Designing a nanobody against alkylmercury lyase

A surface that mixes greasy side chains with charged ones poses a chemical problem: a binder must cover the hydrocarbon without stranding polar groups that lose their water. The site studied here, on an alkylmercury lyase from Actinomycetes (possibly one domain of it), is such a surface, and the binder is a nanobody. Nothing here comes from measurement; every structure and outcome is a prediction.

Target sequence: MEIELAVVPDCPNAEAARQVLRQALAEIELDGAALVTRVVSSEAEAREIGFVGSPSIRFNGQDPFVEPGQQVGLSCRMYRTPAGLRGVPGVQAVRQALLDALTAESP

Starting nanobody: EVQLVESGGGLVQPGGSLRLSCAASGGTISSRLIGWFRQAPGKEREFVAAIYWKVGYIAYADSVKGRFTISADNSKNTAYLQMNSLKPEDTAVYYCAKIRLSGDHDWGQGTLVTVSS

This is the structural model for those sequences.
Amino acid sequence: MEIELAVVPDCPNAEAARQVLRQALAEIELDGAALVTRVVSSEAEAREIGFVGSPSIRFNGQDPFVEPGQQVGLSCRMYRTPAGLRGVPGVQAVRQALLDALTAESP
Amino acid sequence: EVQLVESGGGLVQPGGSLRLSCAASGGTISSRLIGWFRQAPGKEREFVAAIYWKVGYIAYADSVKGRFTISADNSKNTAYLQMNSLKPEDTAVYYCAKIRLSGDHDWGQGTLVTVSS
Repeated sequence: MEIELAVVPDCPNAEAARQVLRQALAEIELDGAALVTRVVSSEAEAREIGFVGSPSIRFNGQDPFVEPGQQVGLSCRMYRTPAGLRGVPGVQAVRQALLDALTAESP
Repeated sequence: EVQLVESGGGLVQPGGSLRLSCAASGGTISSRLIGWFRQAPGKEREFVAAIYWKVGYIAYADSVKGRFTISADNSKNTAYLQMNSLKPEDTAVYYCAKIRLSGDHDWGQGTLVTVSS
């Protein structure tokens, strides 16, 4: 499992996203997690990886939160959470998406 | 170090039921992500169901939703796969596994399920 946080330079939500991701990992007590931060600084790079805004969380190169109609770009991103619209996804949503990615991996 | 042993496989007619067991030793299953996988002849091993009891997570492959139920009995350190409404396409060797973030899972030896008229 590769876990990547993709952000634009100076993203104001980068640290908050990192903290949400760390909390989700801690709650499931799974060993071996490596978190890599990627800075996406060009439209060409955003197109190459399918980056739809900052911050994005990616499991094995796939963003589990991409919605239909979202466009590739270097913009700020909003997430729907139980507490309303936020600049980062909720911890439970990240935990669920992480567990789903683990079970979807080819054995 | 956990060791997993599957049992409960056999020959069953279409529409029948079987319950598979995954007995664990050397570690507790309730605090681990435990999965069932299957491999039909000539096919790749595929995901069937998973449980992480401690966090309340359960998942199923689309092909088995509504027919299969995964559960755990912590007093026996055993996970179960209740398979109902079995179809010939469910014929496979079924493996229990401790799922790991690395992708290098800890596999049992497998139990054969044959669904045939």

Numbering runs sequentially along each chain, not by an antibody scheme. One helical stretch of the target presents Arg95, Gln96, Leu99, Asp100, Leu102 and Thr103. Another presents Glu27 and Ile28, then leads into a loop running from Glu29 to Ala33. The target's Met1 and Pro107 complete the site. Each step makes one or more swaps in the baseline, the best design so far, and is judged against it.

1. Y57I. The binder's Tyr57, in CDR2, lies against the target's Gln96, Leu99, Asp100 and Thr103, hydrogen bonding to the last two and to the backbone of Leu99. The swap is predicted to be severely damaging, and the baseline stands. No reliable model of the complex emerges. Isoleucine is shorter and has no polar side-chain group, so it probably cannot replace either the ring or its hydroxyl.

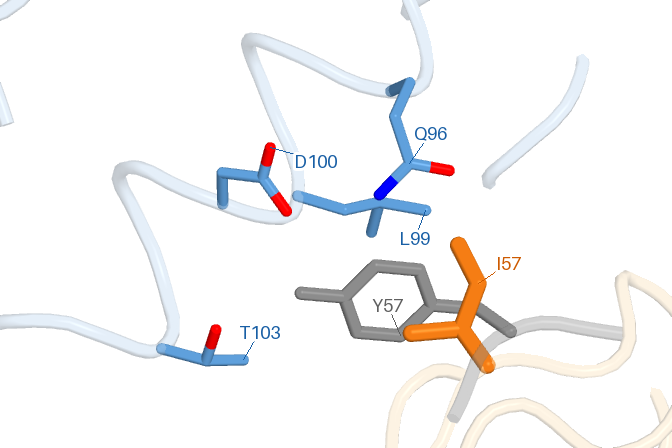
Y57I beside the target's Gln96, Leu99, Asp100 and Thr103, with the old side chain gray, the new one orange and target residues blue. These views use one predicted model apiece and draw its polar contacts as dashes; the text goes by what most predictions agree on, which may be fewer bonds.

2. T28A. In the binder's CDR1, Thr28 makes no lasting contact with the target. Alanine is predicted to be tolerated, with essentially no change, and is not adopted. It makes no steady contact either, which suggests that this position lies outside the interface.

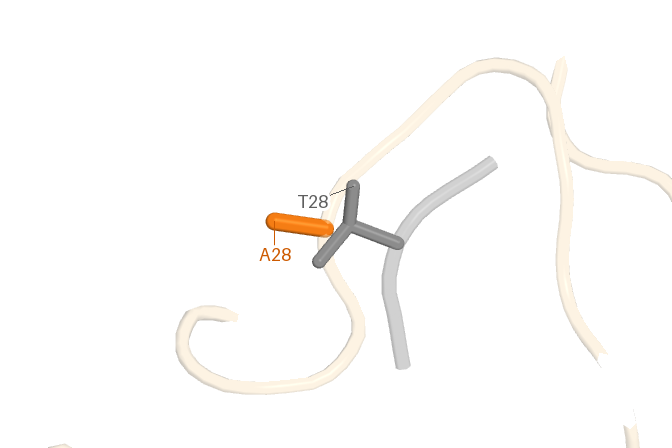
T28A, with no target residue near enough to be drawn.

3. Y52I. The binder's Tyr52, in CDR2, rests on the target's Ile28 and hydrogen bonds to its backbone. This swap is predicted to be advantageous and enters the baseline. Ile52 gives up the hydrogen bond but touches both Ile28 and Leu99 of the target. The binder's Ser31 gains hydrogen bonds to the target's Glu29, and its Arg32 settles against that residue, while its Lys54 loses a salt bridge there. A smaller side chain may let CDR1 sit closer.

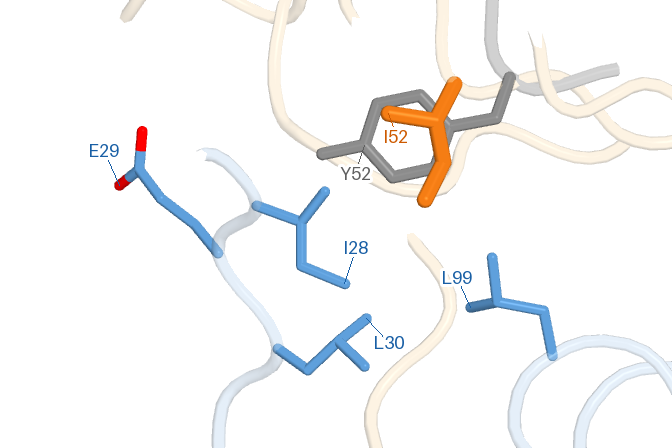
Y52I with the target's Ile28, Glu29, Leu30 and Leu99.

4. V55Y+S102F. The binder's Val55, in CDR2, touches the target's Ile28 and Arg95; its Ser102, in CDR3, only grazes Met1, Asp31 and Gly32. The pair is predicted to be strongly damaging and is dropped. Tyr55 keeps valine's partners and adds a hydrogen bond to the backbone of the target's Glu27, while Phe102 finds no steady partner. Losses elsewhere include the salt bridge from the binder's Lys98 to the target's Asp31. Added bulk may displace the loops, but either swap could be responsible.

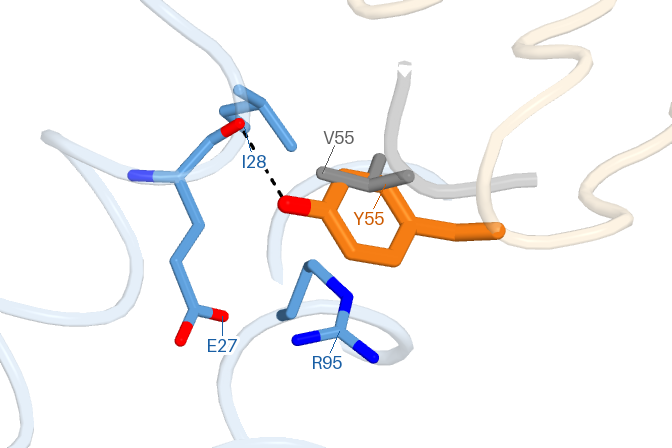
V55Y with the target's Glu27, Ile28 and Arg95.

5. Y57E+R100S. The binder's Tyr57 holds its hydrogen bonds to the target's Leu99, Asp100 and Thr103, and its Arg100, in CDR3, leans on the target's Asp31. The combination is predicted to be severely damaging, so the baseline stays. The complex cannot be modelled with confidence. Both swaps make the binder more negative near a target aspartate, a plausible penalty, though this step cannot separate them.

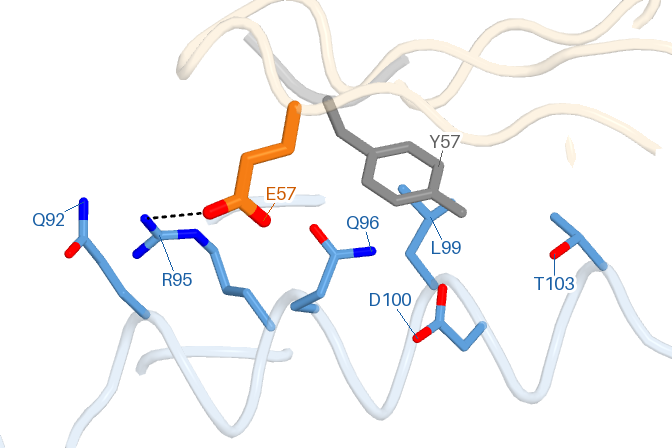
Y57E with the target's Arg95, Gln96, Leu99, Asp100 and Thr103.

6. L33I+R100E. The binder's Leu33, in CDR1, contacts the target's Leu102, and its Arg100 lies against the target's Asp31. Together the swaps are predicted to be heavily damaging, and neither is kept. No dependable binding arrangement is found. Glutamate may repel Asp31, and isoleucine's earlier branch may spoil the fit to Leu102; the share of each is unknown.

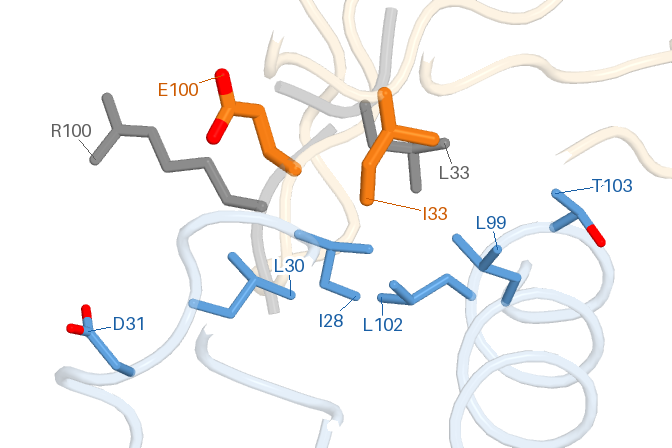
L33I+R100E with target residues including Leu30, Asp31, Leu99 and Leu102.

7. R100K+L101G. The binder's Arg100 rests on the target's Asp31. Next to it, Leu101 touches the target's Met1, Leu30, Gly32, Ala33 and Leu102, and makes backbone hydrogen bonds with Met1 and Asp31. The pair is predicted to be advantageous, and both swaps are carried forward. Lys100 still meets Asp31, and Gly101 keeps the backbone bonds while shedding leucine's packing. The binder's Ser102 gains a backbone bond to the target's Gly32, though its Ile99 loses packing against Leu102. CDR3 may now follow the target's loop more closely, but neither swap can be credited alone.

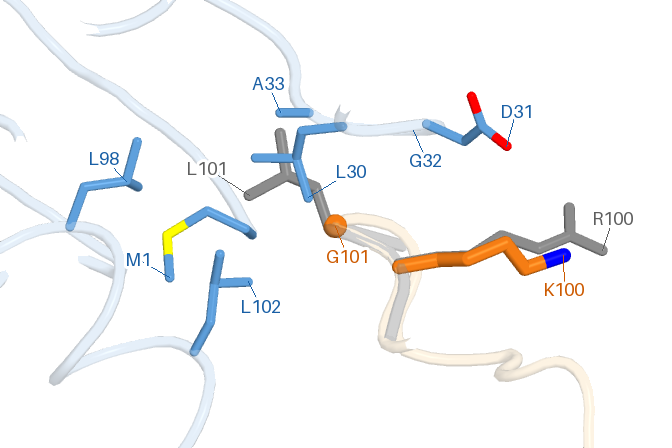
R100K+L101G with target residues including Met1, Leu30, Asp31, Gly32 and Ala33.

8. Y57E. The binder's Tyr57 still covers the target's Gln96, Leu99 and Thr103 and hydrogen bonds along that helix, including to Asp100. On its own, this swap is predicted to be severely damaging, and tyrosine stays. No credible complex results. Losing the ring and putting a carboxylate near the target's Asp100 are likely causes, and this swap could have sufficed for the outcome of step 5.

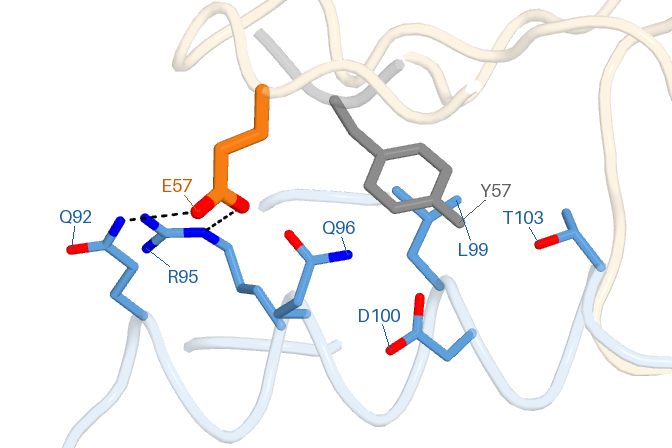
Y57E near the target's Gln96, Leu99, Asp100 and Thr103.

9. R32N. The binder's Arg32, in CDR1, lies against the target's Glu29 and forms a salt bridge with it. The swap is predicted to be tolerated but brings no gain, leaving the baseline as it is. Asn32 merely brushes Glu29, and the backbone bond from the binder's Ser102 to the target's Gly32 disappears. The salt bridge may be worth little, as is common where water competes for both charges.

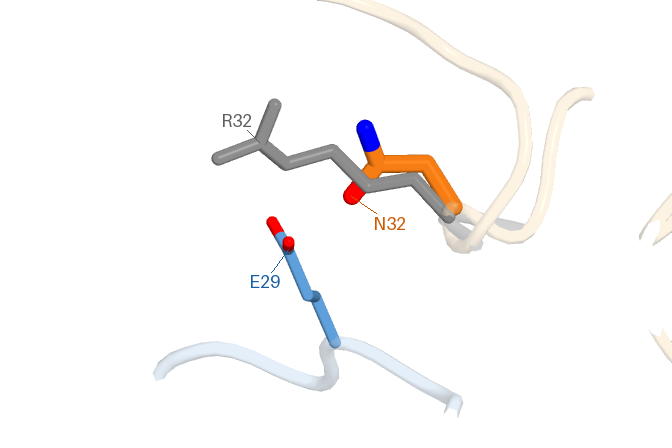
R32N with the target's Glu29.

10. V55L. The binder's Val55 contacts the target's Ile28 and Arg95. Leucine is predicted to be damaging and is not retained. It touches only Arg95, and the binder's Ser31 and Tyr57 lose hydrogen bonds to the backbones of the target's Glu29 and Asp100, respectively. New contacts from the binder's Arg32 and Leu33 evidently do not compensate. As may be true of tyrosine in step 4, a side chain larger than valine seems to shift the fit.

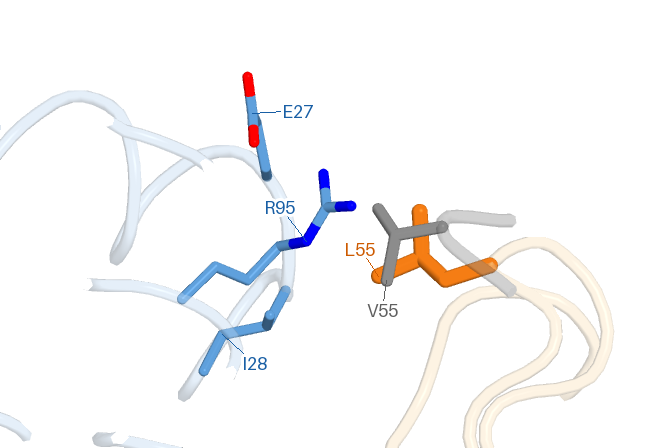
V55L with the target's Glu27, Ile28 and Arg95.

11. K100M. The binder's Lys100 sits against the target's Asp31. This swap is predicted to be damaging, so lysine remains. Methionine touches the same residue, and the contacts alone do not explain the difference. Since it is similar in shape but neutral, positive charge near Asp31 probably matters, which would also fit steps 5 and 6.

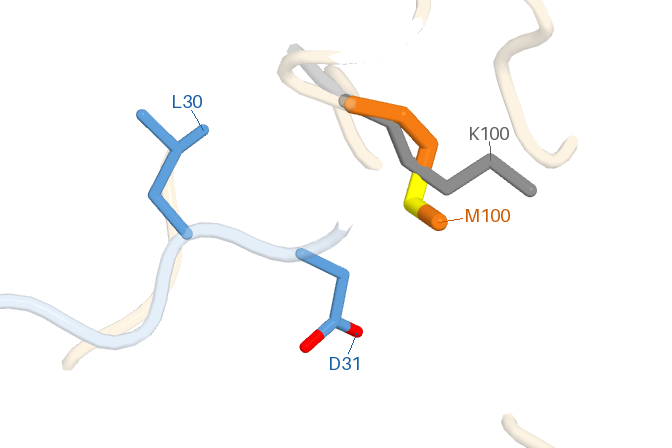
K100M with the target's Leu30 and Asp31.

12. S102G. The binder's Ser102 makes a backbone hydrogen bond with the target's Gly32. Glycine here is predicted to be damaging, and the baseline is unchanged. Yet Gly102 bonds to the backbones of both Asp31 and Gly32, while the binder's Arg32 gains a salt bridge to Asp31 and its Leu33 reaches the target's Leu99. These gains do not account for the outcome; two consecutive glycines may leave CDR3 too flexible.

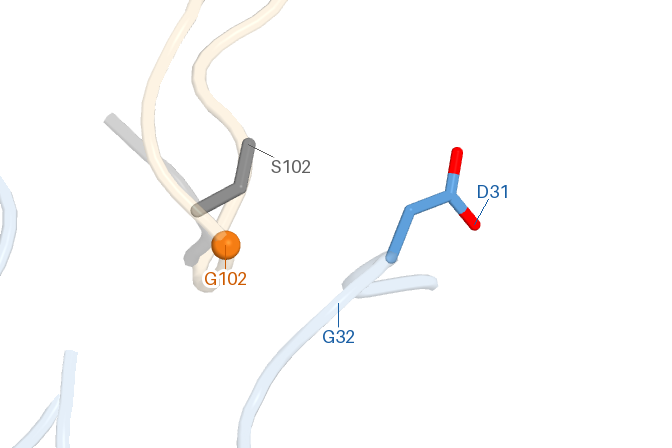
S102G with the target's Asp31 and Gly32.

13. S31A. The binder's Ser31, in CDR1, hydrogen bonds to the target's Glu29 through both backbone and side chain. Alanine is predicted to be tolerated, performing about the same, and is not taken forward. It keeps the backbone bond and rests against Glu29, so the serine hydroxyl appears dispensable.

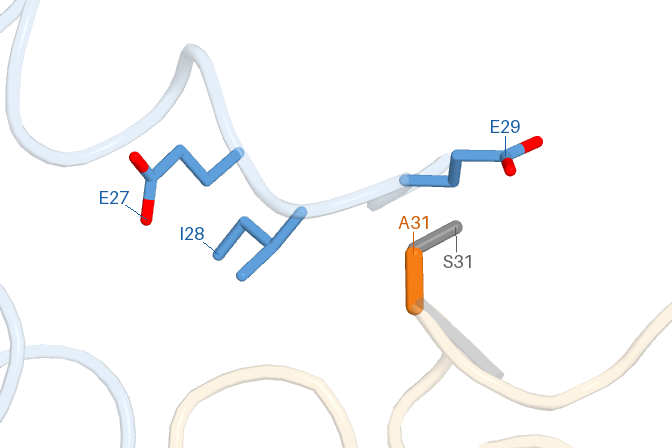
S31A with the target's Glu27, Ile28 and Glu29.

14. I99V. The binder's Ile99, in CDR3, is only in light contact with the target's Leu30 and Leu102. Removing a single carbon is predicted to be strongly damaging, and isoleucine stays. Val99 just grazes Leu30. The binder's Ser31 and Tyr57 each lose a bond to the target's backbone and its Val55 leaves Ile28, although CDR1 gains other contacts. The size of the effect is hard to explain from these changes; isoleucine may support the shape of the binding loops.

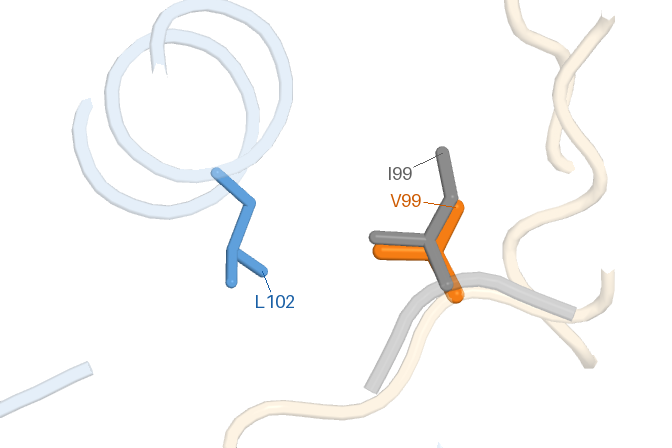
I99V with the target's Leu102.

15. I52H. The binder's Ile52 touches the target's Ile28 and Leu99. Histidine is predicted to be advantageous and joins the baseline. His52 rests on Ile28 and restores the hydrogen bond to its backbone. Salt bridges form from the binder's Arg32 and Lys54 to the target's Asp31 and Glu29, respectively, and the binder's Leu33 takes up Leu99. The three contacts lost in step 14 go here too, so they cannot be essential. Histidine plausibly combines tyrosine's hydrogen bonding with a more compact shape.

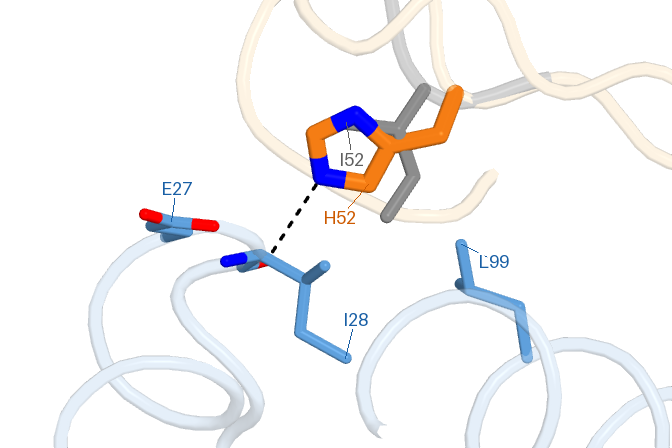
I52H with the target's Glu27, Ile28 and Leu99.

16. Y57N. The binder's Tyr57 spans the target's Gln96, Leu99, Asp100 and Thr103, with hydrogen bonds to the last three. This swap is predicted to be severely damaging and is discarded. Asn57 bonds instead to the target's Arg95 and Gln96, and CDR1 loses contacts with Glu29 and Leu102. A short polar side chain apparently cannot cover the helix as the ring does.

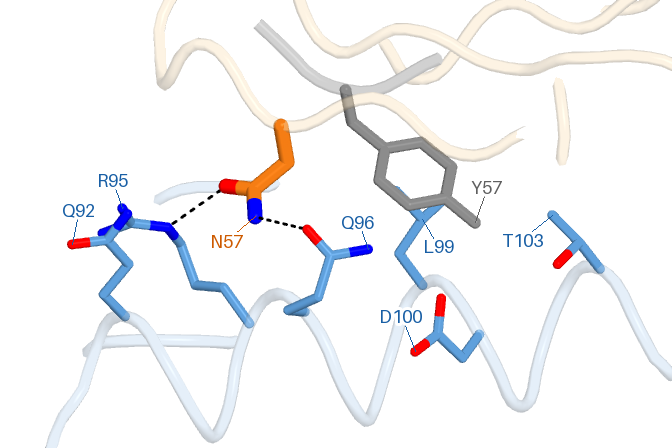
Y57N with the target's Arg95, Gln96, Leu99, Asp100 and Thr103.

17. Y57D. The binder's Tyr57 starts from the same contacts with the target's Gln96, Leu99, Asp100 and Thr103. Aspartate is predicted to be strongly damaging, and the baseline holds. Asp57 forms a salt bridge with the target's Arg95, but tyrosine's contacts vanish, as does the bridge from the binder's Lys54 to Glu29. One ion pair seems a poor exchange for broad packing and several hydrogen bonds.

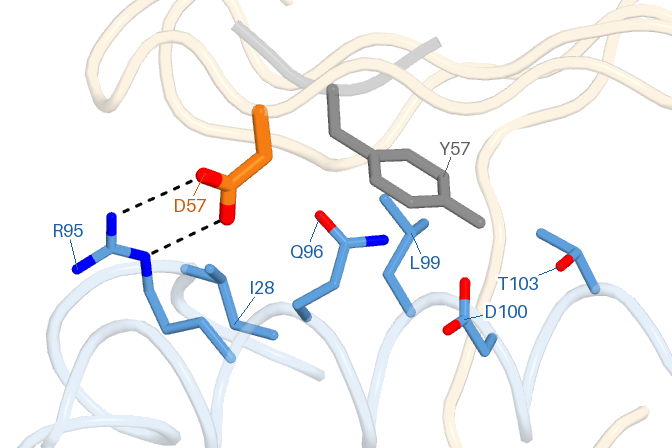
Y57D with target residues including Arg95, Gln96, Leu99, Asp100 and Thr103.

The best design overall is the baseline from step 15, carrying Y52H+R100K+L101G. It is predicted to be far better than the starting nanobody, and its interface is modelled with confidence.

Final nanobody: EVQLVESGGGLVQPGGSLRLSCAASGGTISSRLIGWFRQAPGKEREFVAAIHWKVGYIAYADSVKGRFTISADNSKNTAYLQMNSLKPEDTAVYYCAKIKGSGDHDWGQGTLVTVSS

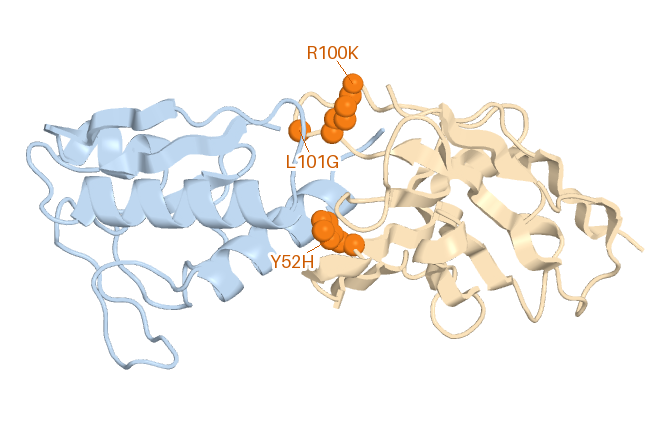
The final complex, with the target pale blue, the binder pale orange and the side chains that differ from the start shown as orange spheres.

What does this target want from a binder? On its Gln96 to Thr103 helix, the predictions favor tyrosine at binder position 57, supplying both a broad ring and a hydroxyl. Beside the target's Ile28 they favor a compact hydrogen-bonding ring at position 52, with valine at 55 against Arg95. The binder's Leu33 and Ile99 cover the target's Leu102, and framework residues Phe37, Arg45, Phe47 and Trp107 meet Thr103 and Pro107, though those framework positions are untested.

Along the target's acidic loop, the predictions favor a positive side chain at binder position 100, followed by glycine and serine that hydrogen bond through their backbones; the support for Gly101 comes only together with Lys100. Binder positions 28, 31 and 32 appear more forgiving. The changes to avoid are aliphatic, short polar or acidic replacements for Tyr57, extra bulk at 55, a shorter side chain at 99, loss of charge at 100 and a second glycine at 102.